# Mutating a minibinder against a bacterial DUF5062 protein

The target was a bacterial DUF5062 domain-containing protein, possibly a single domain of it.

Target sequence: MKKHKNEAALLKLALEIGLGYSLKRGFAPLGDKVPEKEKVECVYRLLVQDKLIGPLPSDKEDGPNMKHRLVMWISGKLPKEHPLLQ

Starting minibinder, 63 residues: QQQQQQESAADRRFRQFLRRFLKRVKSKKARARAKKLLGEDIDDEEEYLDKLIAILAEDIAQQ

Computed backbone of the complex, before any changes:
Amino acid sequence: MKKHKNEAALLKLALEIGLGYSLKRGFAPLGDKVPEKEKVECVYRLLVQDKLIGPLPSDKEDGPNMKHRLVMWISGKLPKEHPLLQ
Amino acid sequence: QQQQQQESAADRRFRQFLRRFLKRVKSKKARARAKKLLGEDIDDEEEYLDKLIAILAEDIAQQ
Repeated sequence: MKKHKNEAALLKLALEIGLGYSLKRGFAPLGDKVPEKEKVECVYRLLVQDKLIGPLPSDKEDGPNMKHRLVMWISGKLPKEHPLLQ
Repeated sequence: QQQQQQESAADRRFRQFLRRFLKRVKSKKARARAKKLLGEDIDDEEEYLDKLIAILAEDIAQQ
């Protein structure tokens, strides 16, 4: 199920969770002023490394596709009735 | 994780993340749950993820 109208909110949630996960794993923090694109790549690569998500094909490993993969990841973790999935 | 005497750089960074996390959580209930999570020693990173997701999901749903 795809909730495109809420994709930005889902991405924000995915990044907050993923960056916290990165710190729990012992990785160095990204600075507060790091662009969203860098945060997306960092979280994406960590989740792939830990096998929490599947990798994109190498020719599709770009910013938009990484964002979408993170959105799909977090969407699968939310309860089905969650407002962001409506 | 039994390195409580020695606050590593990783522990300090993790606490900073959680303080920022608490600033973003608006509901009192979600804040209390986040503080409880801080006090738990969860070794399983995926379990930690699931609990953190539940806290943020609940906070967003109450807005």

The site on the target was mostly helical, with a hydrophobic patch around Leu13, Ile17, Tyr21 and Trp73 and charged residues such as Glu16, Lys24 and Lys77. The binder faced it with helices 1 and 3.

All structures and outcomes were computed rather than measured, with each mutation judged by its predicted interface. Each mutant was made from and compared with the baseline, the best design up to that point.

## F17P and E46M

The F17P/E46M mutant ranked worse than the start. Binder Phe17 had rested on target Gly20 and Leu23, while binder Glu46 had formed a salt bridge with target Lys77. No reliable pose emerged, but proline, which lacks a backbone NH, may have disrupted helix 1.

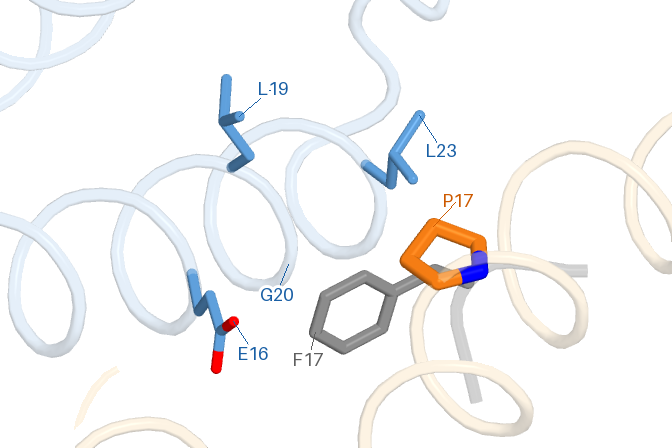
F17P near target Glu16, Gly20 and Leu23, with the old side chain gray, the new one orange and target residues blue. The close-ups each come from a single predicted structure, whose polar contacts are dashed; the text counts only contacts that most of the models share.

## R13I, R20H and A61R

Combining R13I, R20H and A61R decreased predicted affinity. Binder Arg13 had hydrogen-bonded to the target's Gly26 backbone, Arg20 had paired with target Asp32, and Ala61 had touched target Pro83. The mutant's placement was uncertain, so the loss of polar contacts was only a possible cause.

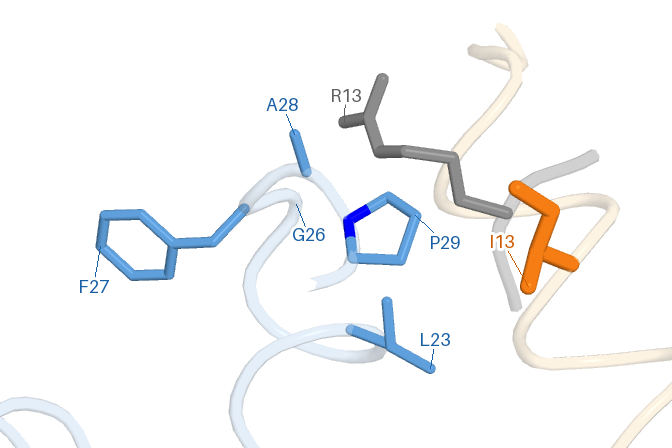
R13I beside target Gly26, Ala28 and Pro29.

## F21I, D43K and E45P

With F21I, D43K and E45P, the design ranked better and became the baseline. In the binder, Ile21 gained contact with target Glu16, loop residue 43 still had no steady partner, and Pro45 kept target Tyr21 but lost Arg25. Proline is often tolerated early in a helix and may have steadied helix 3, though no mutation was tested alone.

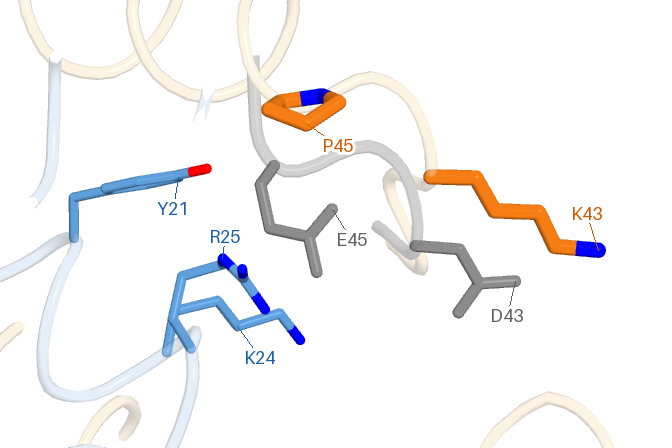
E45P and D43K with target Tyr21, Lys24 and Arg25.

## F17L and E46D

F17L plus E46D sharply decreased predicted affinity. There was no dependable pose to inspect. Leucine may have covered target Glu16, Gly20 and Leu23 less well than the ring had, and the shorter aspartate may have fallen short of target Leu52 and Lys77.

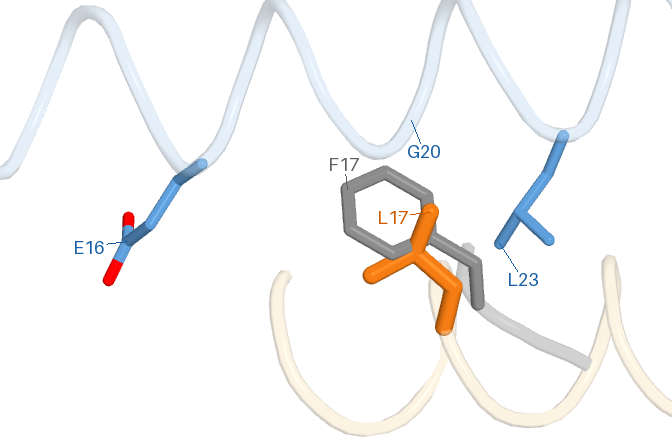
F17L facing target Glu16, Gly20 and Leu23.

## R13A and L49M

R13A and L49M together increased predicted affinity, and both were kept. Binder Ala13 retained target Pro29 but lost Leu23. In helix 3, Met49 kept target Tyr21 and Trp73 and exchanged target Leu52 for Ile17; its flexible chain perhaps fitted this hydrophobic patch better. The gain came despite binder Glu46 losing its salt bridge.

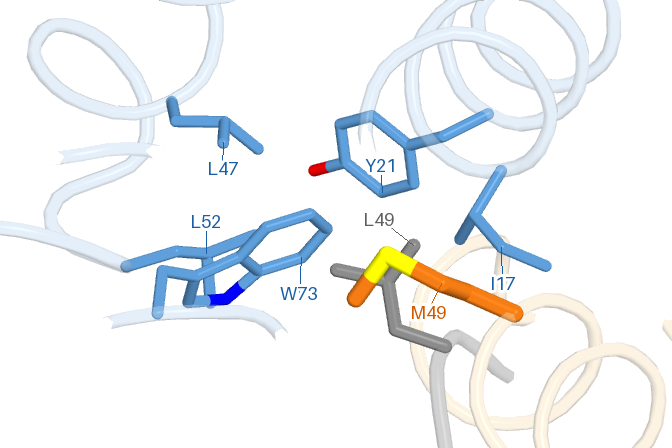
L49M among target Ile17, Tyr21, Leu52 and Trp73.

## E46M and M49V

The mutant carrying E46M and M49V ranked worse. Binder Met46 added contact with target Tyr21, but Val49 no longer reached target Trp73. Short, branched valine probably suited both the patch and the helix less well.

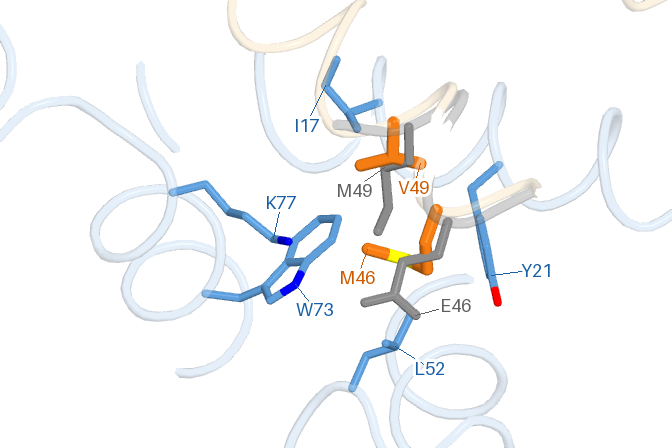
M49V and E46M near target Tyr21, Leu52 and Trp73.

## P45F, E46I and A57Y

P45F, E46I and A57Y produced a far worse ranking. Binder Pro45 had nestled against target Tyr21, Lys24 and Arg25, Glu46 had touched target Leu52, and Ala57's backbone had hydrogen-bonded to target His82. The new rings may have crowded the interface, but the mutant could not be placed reliably.

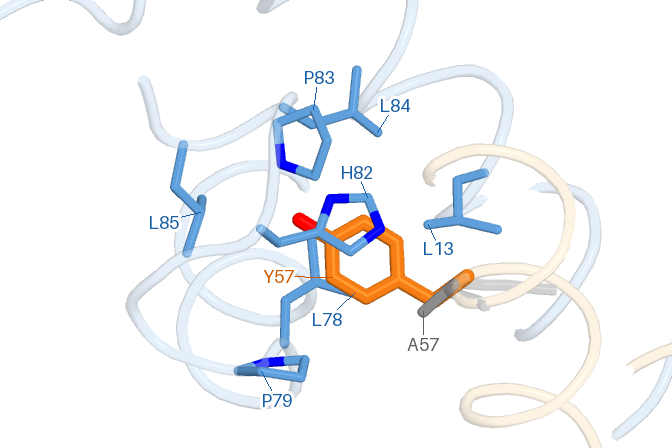
A57Y laid onto the earlier design's pose, near target Leu13, His82 and Leu84.

## F14W and L52I

After F14W and L52I, predicted affinity decreased steeply. Binder Trp14 kept target Leu23 and Lys24 but lost Gly20, while binder residue 52 still met target Ile17. Glycine leaves a shallow hollow on a helix, which perhaps accommodated phenylalanine better than tryptophan.

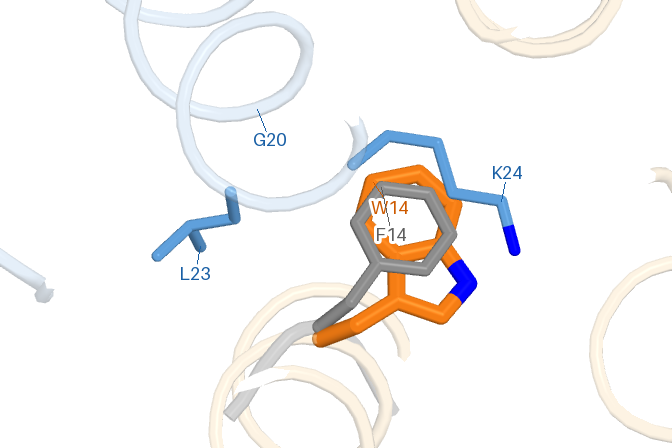
F14W against target Gly20, Leu23 and Lys24.

## F14L and F17V

The pair F14L and F17V ranked far worse. Between them, the binder's rings had covered target Glu16, Gly20, Leu23 and Lys24; their replacements reached only Leu23. Smaller side chains apparently left this surface poorly covered.

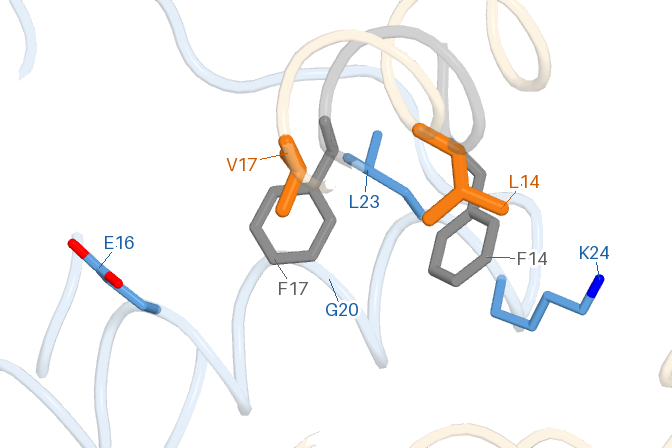
F17V and F14L with target Glu16, Gly20, Leu23 and Lys24.

## I21R and Y48A

Introducing I21R and Y48A increased predicted affinity, giving a new baseline. Binder Arg21 preserved the packing against target Glu16 and added a salt bridge, while Ala48 still touched target Lys24 without a ring. The charge pair was a plausible cause, although the effects were not separated.

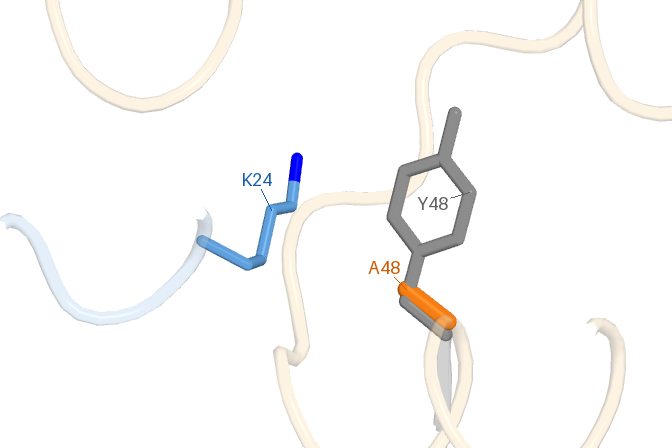
Y48A beside target Lys24.

## F17H, K28P and K35R

F17H, K28P and K35R left the ranking about the same and were not kept. Binder His17 held target Gly20 and Leu23, added Leu19 and hydrogen-bonded to the Glu16 backbone, suggesting that another aromatic ring could serve here. The mutated helix 2 positions had no steady target contacts before or after.

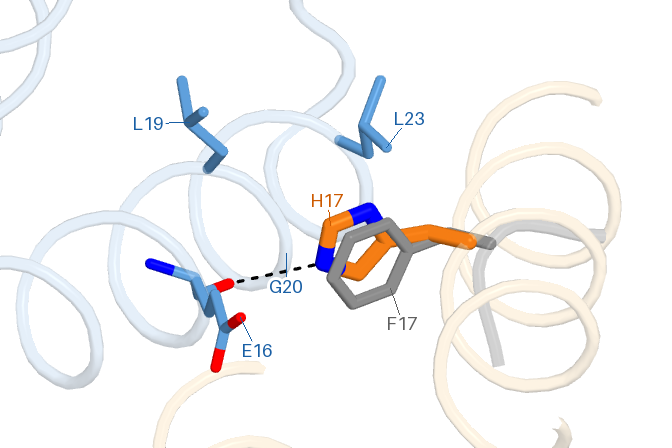
F17H near target Glu16, Leu19, Gly20 and Leu23.

## I42L and L52Q

With I42L and L52Q, predicted affinity decreased. Binder residue 42 kept its backbone hydrogen bond to target Lys24, although binder Ala48 lost touch with that lysine. Binder Gln52 still met target Ile17, where a polar amide was probably a poorer partner than leucine.

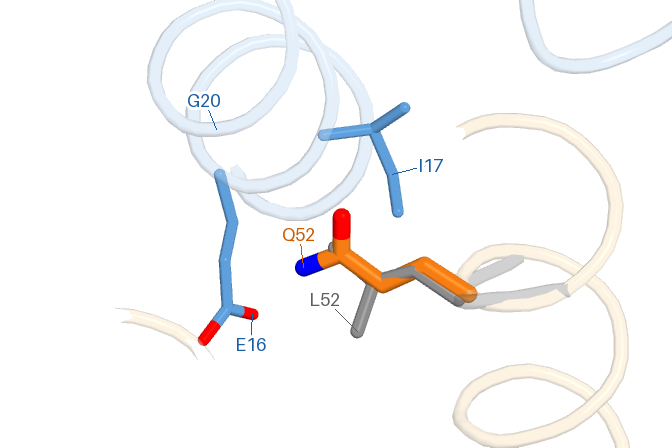
L52Q next to target Glu16, Ile17 and Gly20.

## F14R and A61N

The F14R/A61N mutant ranked far worse. Binder Phe14 had lain against target Gly20 and Lys24, and Ala61 against target Pro83. No trustworthy pose was found, but trading a ring for a positive charge beside a lysine was a likely liability.

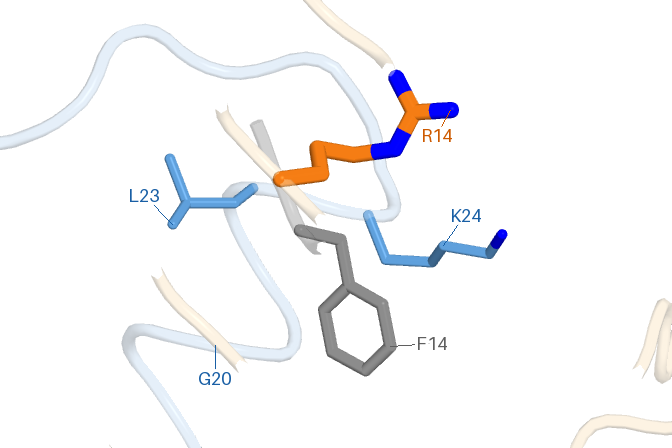
F14R laid onto the earlier design's pose, with target Gly20, Leu23 and Lys24.

## R21H and P45W

R21H with P45W caused a large decrease in predicted affinity. Binder His21 touched target Glu16 without a salt bridge, and Trp45 lost target Arg25. Binder Ile42 and Ala48 also parted from target Lys24, suggesting that the bulky tryptophan displaced its neighbors.

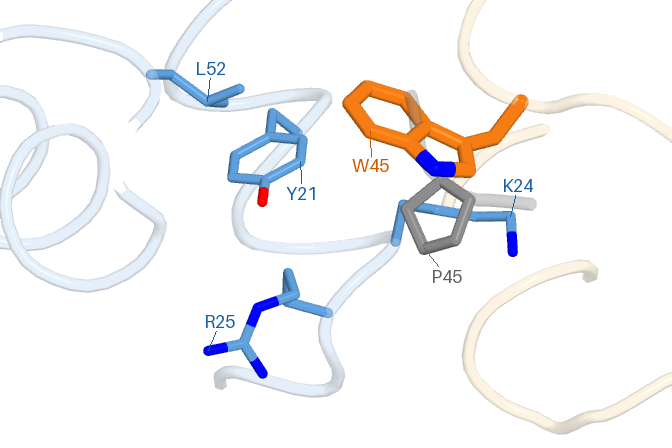
P45W near target Tyr21, Lys24 and Arg25.

## D50R and L56I

Given D50R and L56I, the design ranked far worse, and its pose changed. Binder Asp50's salt bridge to target Lys77 gave way to arginine lying against that lysine and hydrogen-bonding to the target's Gly76 and Leu78 backbones. Binder residue 56 moved from target Leu13 to Ile17. Bringing like charges together may have prompted the shift.

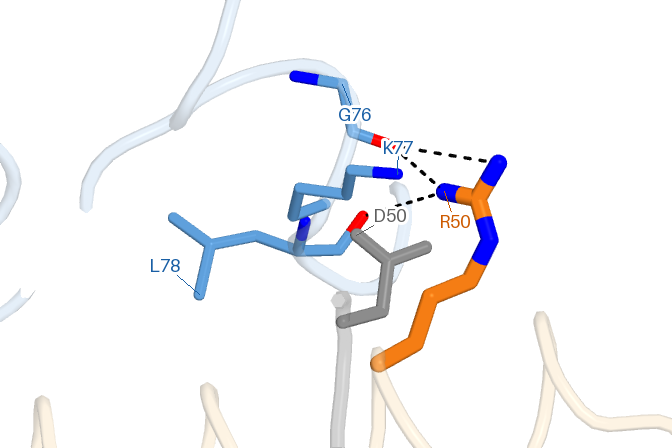
D50R with the old binder laid onto the new pose, beside target Gly76, Lys77 and Leu78.

## A34M and A54P

A34M and A54P increased predicted affinity and were carried forward. Neither position, in helices 2 and 3 respectively, made steady target contact before or after, so any effect was presumably indirect. Binder Ala57 gained target Leu13 and Ile60 gained target Ala9 and Lys12, while binder Arg24 lost its salt bridge and Ala57 its hydrogen bond. Proline may have bent helix 3, repositioning its end.

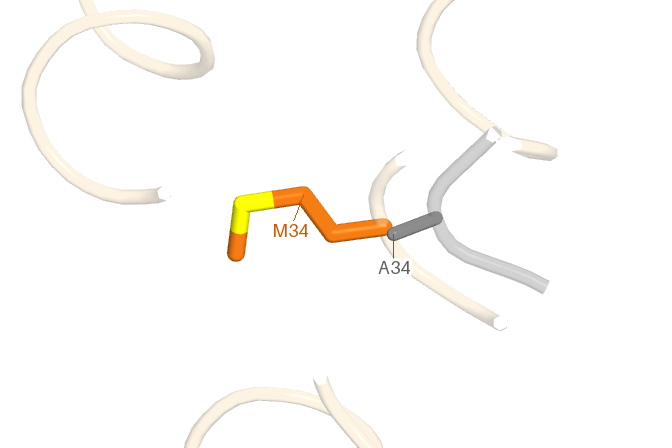
A34M, with no target residue close enough to be drawn.

## The final design

The best design ranked far better than the start and had a confidently predicted interface. It carried R13A, F21R (by way of isoleucine), A34M, D43K, E45P, Y48A, L49M and A54P.

Final sequence: QQQQQQESAADRAFRQFLRRRLKRVKSKKARARMKKLLGEDIKDPEEAMDKLIPILAEDIAQQ

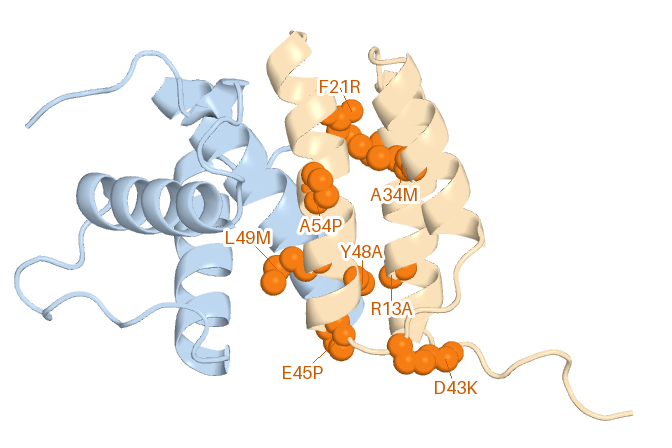
The final complex, with the target pale blue, the binder pale orange and side chains that differ from the start as orange spheres.

## What this target wanted from a binder

On binder helix 1, the predictions favored phenylalanine at 14 and an aromatic ring at 17, covering target Gly20 and its neighbors. On helix 3, they favored Met49 reaching target Trp73 and a nonpolar residue at 52 against target Ile17. Binder Ile53, Leu56 and Ile60 completed this hydrophobic face, while compact Pro45 and Ala48 sat by target Lys24. The favored charges were complementary: binder Arg21 with target Glu16, and binder Asp50 with target Lys77.

Because mutations came in groups, individual preferences remained inferences. Within that limit, the predictions argued against aliphatic residues at binder positions 14 and 17, tryptophan or arginine at 14, large rings at 45, valine at 49, a positive charge at 50 and a polar side chain at 52.